# Designing a minibinder against ribonuclease P protein

The target was the ribonuclease P protein component from Sutterellaceae.

Target sequence: MTPGPGANKFPKSARILKSEDFGSVLRAQGPGSIRLGRDSVSVCAQAHKQTGLVRFGFTVGKKNVRRSVDRALVKRVMRECAREALPRMRDVCDKQGLGLDISLRYRTPLLVRNEVTVAQAKENVRRSTELAIAALFKRLKTIKLDTEVNP

Starting binder: SEEDLNDAKADAKEGAESGTLTAAFVREEGREHGPRFLKVLRRLFDYFKSIGNEAAAEAIREAIRIVERMLQ

Backbone model:
């Protein structure tokens, strides 16, 4: 069974499309921002006012992953993980009254062809990405609990 | 593409922060993205100055000089 066009695509509405918006996430500071890392994946996230709107950006350093085909593979795996998390992330953000821009960055060498198979490399990327996203979910709950200010 | 520029932006920020920004990288991204990369570098310079990271700011200033010469 071959899925139709676009069946496995990450939706464009959930991508950080403008480089300036992406740069803002990287430079974000303060109580509405989150920075964390798990294994090979780091996260920068910034809350914003468009409630329930969740957008992702994905980067892979050329220094860490030198071959273009390998960088594409890493980004594809990270996008798959983000796509799977997107419905729940939108629901959490909607209930908390915020939107979220998220940068996922792969930050270590991949070692494919030298030490591991392509399948093992994909599993390592997937595991790191899932751990990072799980940590992000925990941080979002903490921010919600700490956001109320009553006069 | 915007996605390729995002890679370059994140790489430049990380390289400046860790002292690993190279002229080879800067020339490659300057050729690929031209004035758009120069704009990225200027925003990063202002950012590093604003947070007091003088070493990273100086690395970015040197990168700016390289790209400016390429665009003349």
């Amino acid at each position: 069974m071959t899925p139709g066009p676009g069946a496995n695509k990450f939706p464009k509405s959930a991508r950080i499309l403008k480089s300036e918006d992406f740069g803002s996430v990287l430079r974000a500071q303060g109580p509405g921002s989150i920075r964390l890392g798990r294994d090979s994946v780091s996260v920068c996230a910034q809350a914003h006012k468009q409630t329930g709107l969740v957008r992702f950006g994905f980067t892979v350093g050329k220094k860490n992953v030198r071959r273009s085909v390998d960088r594409a593979l890493v980004k594809r795996v990270m996008r798959e993980c983000a796509r799977e998390a997107l419905p729940r992330m939108r629901d959490v953000c909607d209930k908390q009254g915020l939107g979220l821009d998220i940068s996922l960055r792969y930050r270590t060498p991949l070692l494919v062809r030298n030490e591991v198979t392509v399948a093992q490399a994909k599993e390592n990327v997937r595991r790191s990405t899932e751990l990072a996203i799980a940590a992000l979910f925990k941080r979002l709950k903490t921010i919600k609990l700490d956001t109320e200010v009553n006069p | 593409s915007e996605e390729d520029l995002n890679d370059a932006k994140a790489d430049a920020k990380e390289g400046a922060e860790s002292g690993t920004l190279t002229a080879a990288f800067v020339r490659e991204e300057g050729r690929e993205h031209g004035p758009r990369f120069l704009k990225v570098l200027r925003r990063l310079f202002d950012y590093f100055k604003s947070i007091g990271n003088e070493a990273a700011a100086e690395a970015i200033r040197e990168a700016i000089r390289i790209v400016e010469r390429m665009l003349q």

Every structure and outcome here was predicted, with no affinity measurements behind it.

## The first helix

Round 1 put histidine in place of binder Lys9, leucine for Ala10, valine for Lys13 and aspartate for Glu14. Together, the original residues had touched the target's Ser19, Gly23, Leu26, Thr59 and Arg105. The variant ranked lower and could not be placed reliably on the target, leaving no way to blame any one change.

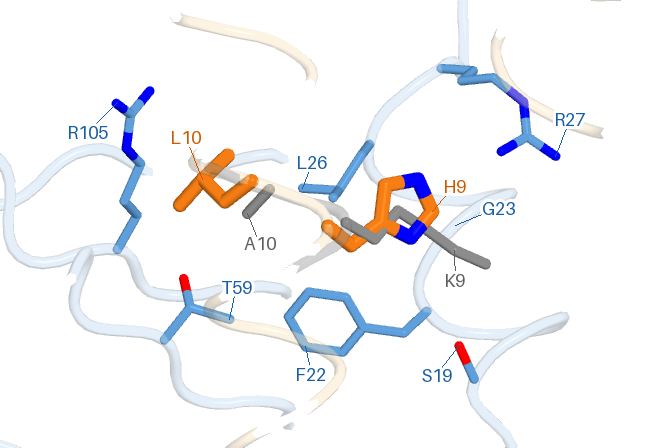
Histidine for Lys9 and leucine for Ala10 near target Ser19, Leu26 and Arg105, with old side chains gray, new ones orange and target residues blue. Only one of the repeated predictions is pictured each time, with dashes for its possible hydrogen bonds; some don't hold up in repeat predictions, and the text doesn't count them.

Round 2 tried tyrosine in place of Lys9, which had hydrogen-bonded to target Ser19 and rested against Gly23 and Leu26. The predicted effect was strongly positive, and this became the parent sequence. Tyrosine kept the Gly23 and Leu26 contacts and hydrogen-bonded to target Arg27. Its ring probably covered the surface exposed by the tiny glycine, outweighing lost bonds to Ser19.

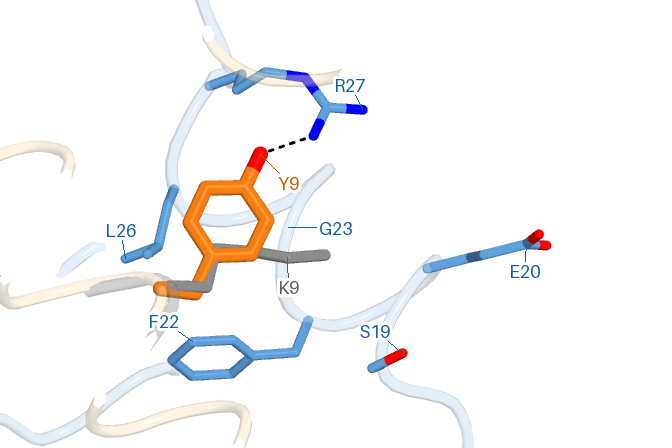
Tyrosine for Lys9, with target Gly23, Leu26 and Arg27.

In round 3, asparagine replaced Ser18, which had no lasting target contact. The ranking was essentially unchanged, so the parent stayed. Asparagine found no partner either.

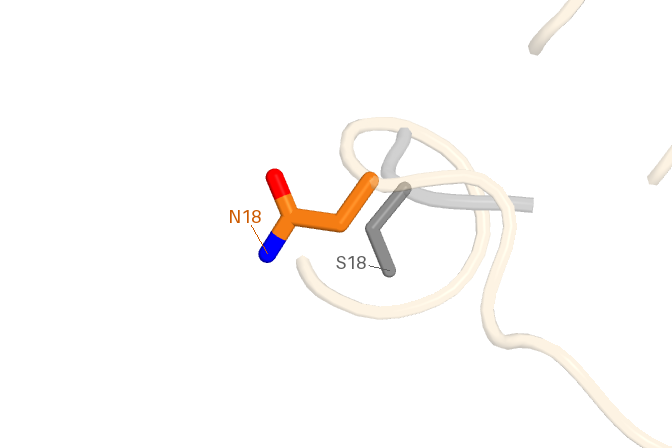
Asparagine for Ser18, with no target residue close enough to draw.

Round 4 combined phenylalanine in place of Tyr9, the partner of target Arg27, with histidine for Lys13, which lay against target Leu26. This pair ranked lower. Phenylalanine touched target Phe22, Gly23 and Leu26 but lacked the hydroxyl to bond with Arg27, while histidine only grazed Leu26. Either loss could have mattered.

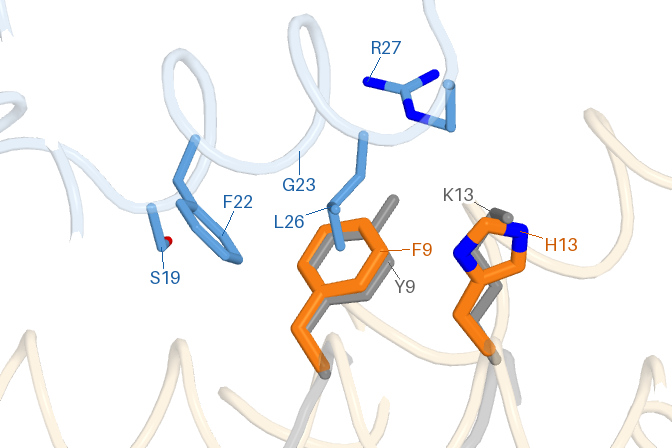
Phenylalanine for Tyr9 and histidine for Lys13, with target Phe22, Leu26 and Arg27.

## The binder's N-terminal end and third helix

Round 5 introduced aspartate for Glu3, glutamate for Lys39, methionine for Tyr47 and alanine for Ser50. Glu3 had paired with target Arg15 and Arg79, Lys39 with target Glu20, and Tyr47 had touched target Arg27; Ser50 had no partner. The predicted effect was negative. Aspartate and methionine preserved their predecessors' contacts, but the charge reversal at 39 removed a salt bridge and binder Ala10 left target Thr59, both plausible costs.

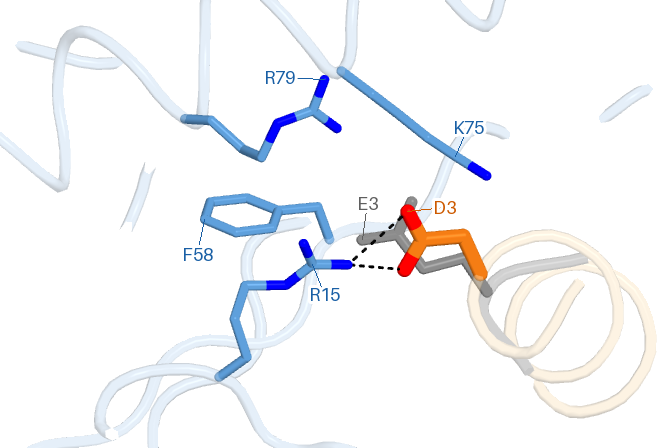
Aspartate for Glu3, with target Arg15, Lys75 and Arg79.

Round 6 put phenylalanine in place of Asn6, which touched target Phe22, and glutamate in place of Arg43, which paired with target Glu20 but sat near the like-charged Arg27. The design ranked higher and became the parent. The ring reached across target Ile16, Lys18, Ser19 and Phe22, and glutamate formed a salt bridge with Arg27. Broader packing and relief of repulsion may both have helped.

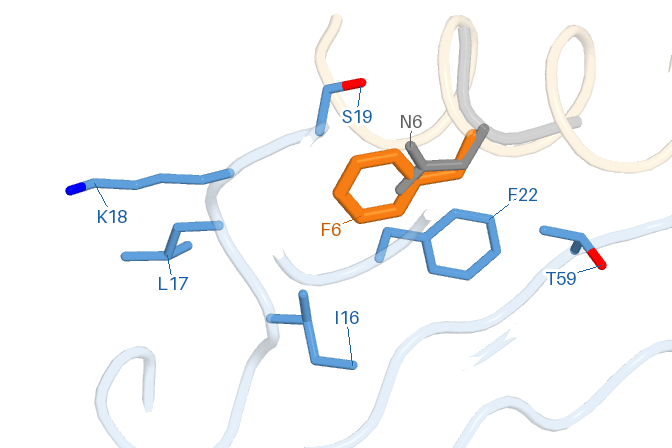
Phenylalanine for Asn6, with target Ile16, Lys18, Ser19 and Phe22.

Glutamate took the place of Lys49, another residue without a steady partner, in round 7. The predicted effect was neutral, and the change was dropped. Glu49 also stayed clear of the target, and a new salt bridge between binder Glu32 and target Lys62 brought no evident benefit.

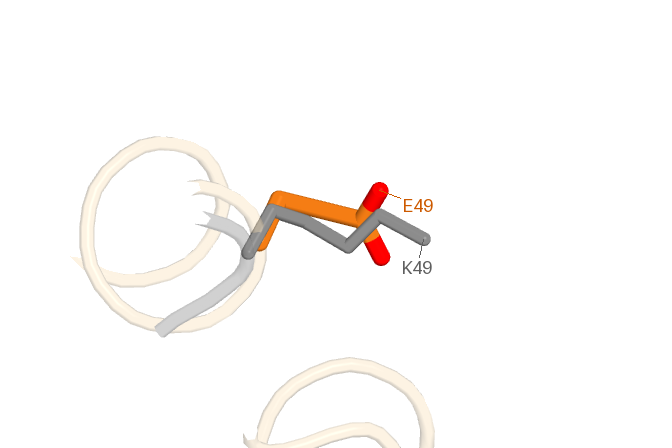
Glutamate for Lys49, with no target residue near enough to show.

## The first helix against the target's strand and loops

Round 8 paired serine in place of Phe6, which spanned target Ile16 to Phe22, with glutamate for Asp11, which held target Arg105 and the Lys62 backbone. The result ranked lower. Serine retained only Phe22, while glutamate lay along target Gly61 to Lys63 without the Arg105 salt bridge. Either the thinner packing or the missing charge pair could explain the decline.

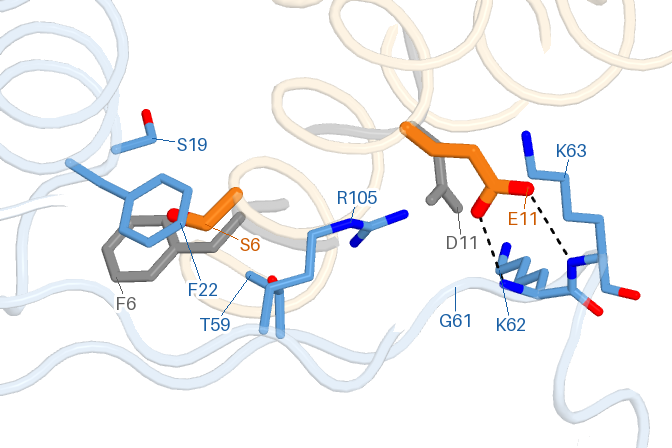
Serine for Phe6 and glutamate for Asp11, with target Phe22, Lys62 and Arg105.

Round 9 brought tryptophan for Asp7, threonine for Tyr9, serine for Thr20 and histidine for Lys39. Asp7 had engaged target Thr59, the Val60 backbone and Lys75; Tyr9 had covered target Phe22, Gly23 and Leu26; Thr20 had bonded to target Lys63. Lys39 had no steady contact in this parent. The predicted effect was strongly negative, and no dependable binding arrangement emerged. Losing both a well-connected carboxylate and the tyrosine ring was a plausible cause.

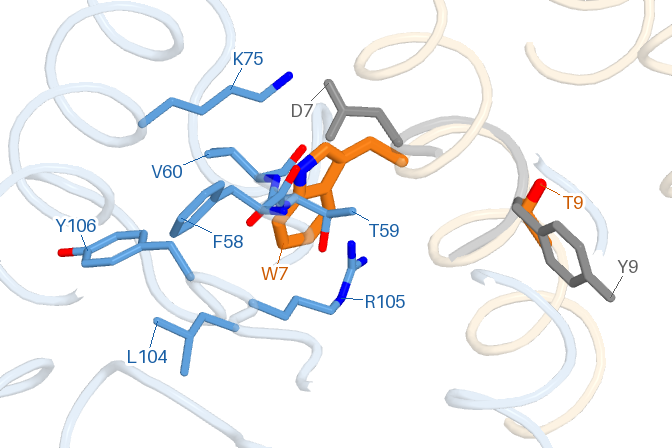
Tryptophan for Asp7 and threonine for Tyr9, overlaid on the earlier design's pose, with target Thr59, Val60 and Lys75.

Round 10 tested lysine alone in place of Phe6, the ring against target Ile16, Lys18, Ser19 and Phe22. It ranked lower. Lysine touched Phe22 and bonded to the Ile16 backbone, but a flexible, charged chain apparently covered this patch less well than a ring.

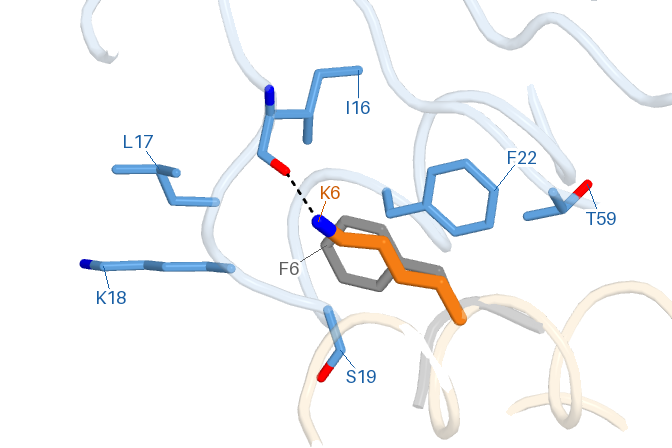
Lysine for Phe6, with target Ile16, Ser19 and Phe22.

In round 11, tyrosine replaced Asp11, the link to target Arg105 and the Lys62 backbone. This single change ranked far lower and left the binder's placement uncertain. A bulky, neutral ring probably could not stand in for a compact acid there.

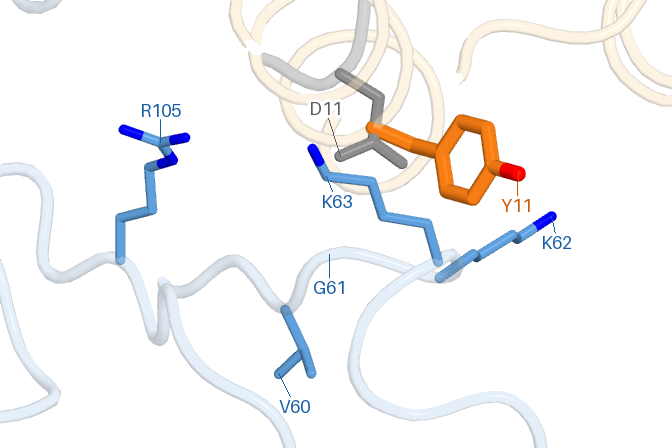
Tyrosine for Asp11, with target Gly61, Lys62 and Arg105.

## Around the target's Phe22 and Leu26

Round 12 put asparagine in place of Phe6 and lysine in place of Tyr9, whose rings both touched target Phe22. The predicted effect was sharply negative, with no trustworthy model of the complex. Restoring these starting residues presumably gave up the packing gained earlier.

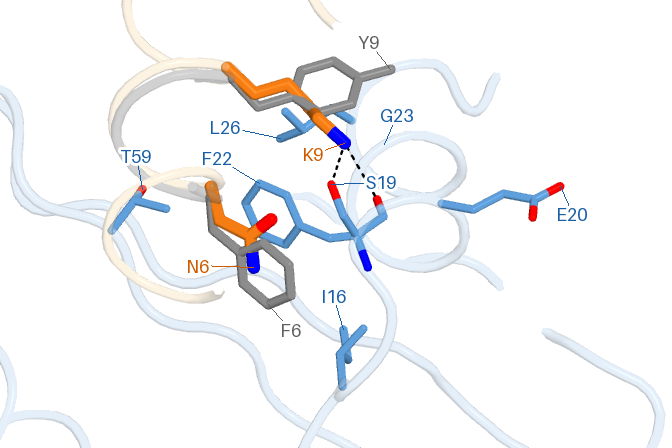
Asparagine for Phe6 and lysine for Tyr9, with target Ile16, Phe22 and Leu26.

Round 13 introduced histidine for Phe6, methionine for Lys13, aspartate for Glu29 and phenylalanine for His33. Phe6 had covered the target's Ile16 to Phe22 patch, Lys13 had touched target Leu26 near Arg35, Glu29 had paired with target Lys62, and His33 had no partner. The combination ranked higher and became the parent.

Histidine lay against target Ile16, Leu17 and Phe22 and bonded to the Leu17 backbone. Methionine kept Leu26 without bringing a positive charge near Arg35, aspartate kept Lys62, and Phe33 made no steady contact. Binder Glu3 and Phe25 also gained contacts with target Leu17 and Lys63, respectively. The backbone bond and reduced repulsion were plausible contributors, though neither was isolated.

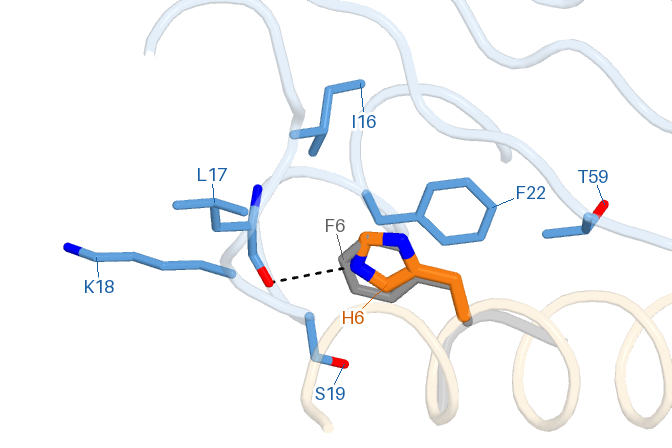
Histidine for Phe6, with target Ile16, Leu17 and Phe22.

## The target's basic side chains and their neighbors

Round 14 used tyrosine in place of Glu3, which met target Arg15 and Leu17, and leucine for Tyr47, which touched target Arg27. The variant ranked far lower. Leucine still met Arg27, but Tyr3 lay against target Lys62, far from its former partners. This suggested that the binder had shifted, perhaps after losing the Arg15 salt bridge.

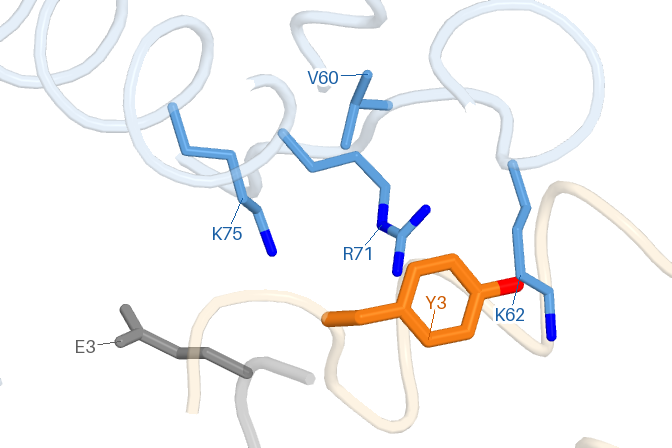
Tyrosine for Glu3, with the old binder overlaid on the new pose and target Val60, Lys62 and Lys75 drawn.

Round 15 tried glutamate alone in place of Asp11, still bound to target Arg105 and the Lys62 backbone. The predicted effect was strongly negative. Yet glutamate kept both interactions and added contacts with target Gly61 and Lys63, so the local picture did not explain the drop. Binder Glu3 exchanged target Arg15 and Leu17 for Lys75 and Arg79, hinting that the longer side chain had displaced the helix.

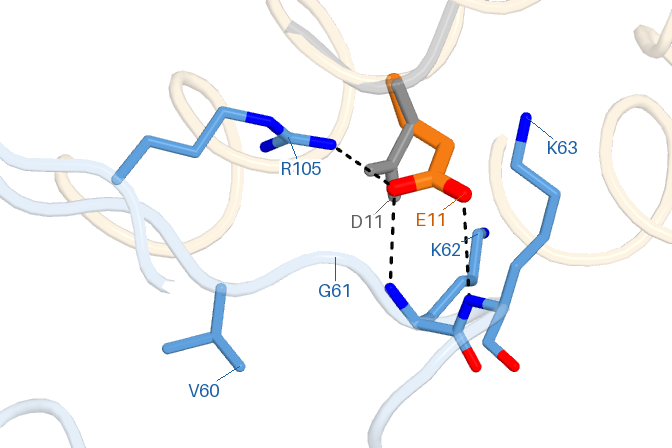
Glutamate for Asp11, with target Gly61, Lys62, Lys63 and Arg105.

Round 16 placed asparagine at His6, which met target Ile16, Leu17 and Phe22, and tyrosine at Glu43, which paired with target Arg27 near Glu20. These changes ranked lower. Asparagine kept only Phe22, and tyrosine touched Arg27 without balancing its charge. Both losses may have contributed.

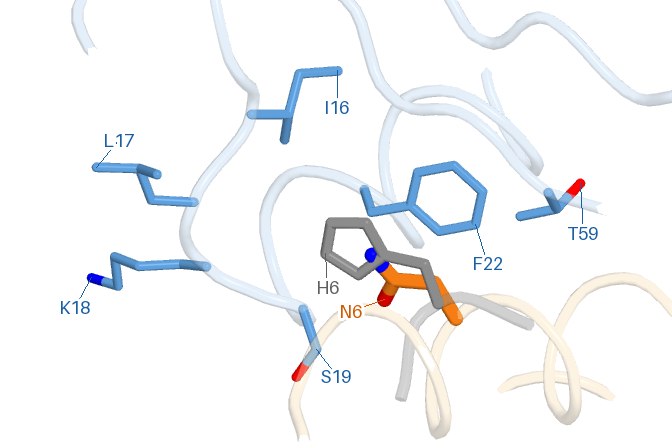
Asparagine for His6, with target Ile16, Leu17 and Phe22.

Round 17 put isoleucine in place of His6, glutamine for Ala10, tyrosine for Glu14 and glutamate for Ser18. His6 had bonded to the target's Leu17 backbone, Ala10 had nestled against target Thr59 and Arg105, Glu14 had paired with target Arg105 and Arg107, and Ser18 had brushed target Lys63. The design ranked far lower, with no reliable docking position. Crowding at 10 and lost polar bonds at 6 and 14 were possible, inseparable causes.

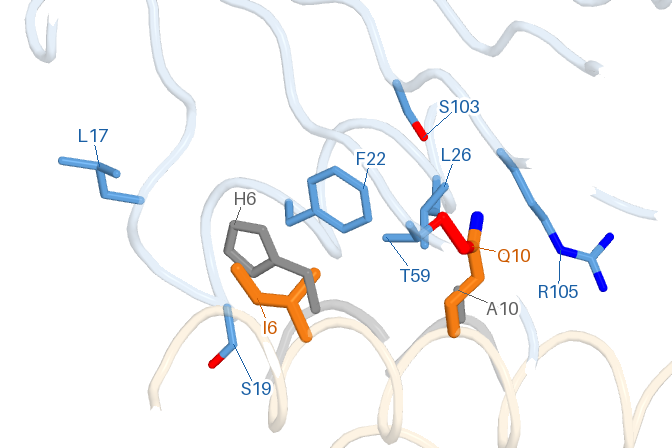
Isoleucine for His6 and glutamine for Ala10, with target Leu17, Phe22, Thr59 and Arg105.

## The whole interface

The best design came from round 13. It ranked far higher than the start, had a confidently predicted interface, and carried His6, Tyr9, Met13, Asp29, Phe33 and Glu43 as its changes.

Final binder: SEEDLHDAYADAMEGAESGTLTAAFVREDGREFGPRFLKVLRELFDYFKSIGNEAAAEAIREAIRIVERMLQ

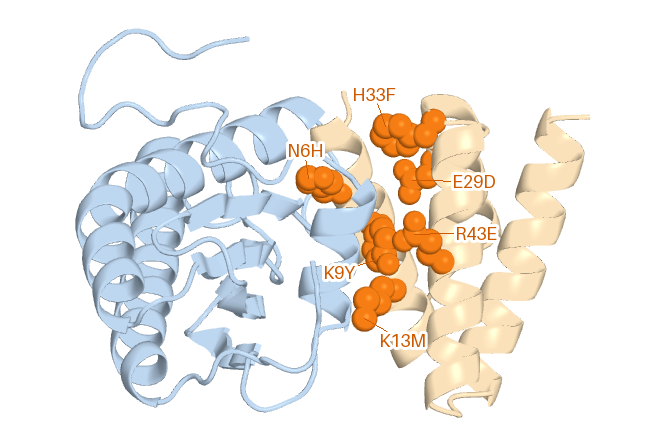
The final complex, with the target pale blue, the binder pale orange and side chains differing from the start as orange spheres.

The predictions favored an interface carried mainly by the binder's first helix. The clearest preferences were tyrosine at 9, covering target Gly23 and Leu26 and bonding to Arg27; a ring at 6, histidine or phenylalanine, against target Ile16 and Phe22; and aspartate at 11 beside target Arg105 and the Lys62 backbone.

Less directly, they favored alanine at 10, methionine at 13 against target Leu26, and acids facing the target's basic residues: Glu3 toward Arg15, Asp7 toward Lys75, Glu14 toward Arg105 and Arg107, and Glu43 toward Arg27. They argued against lysine at 6 or 9, trading those acids for bulky neutral residues, and enlarging Asp11, even with its charge preserved.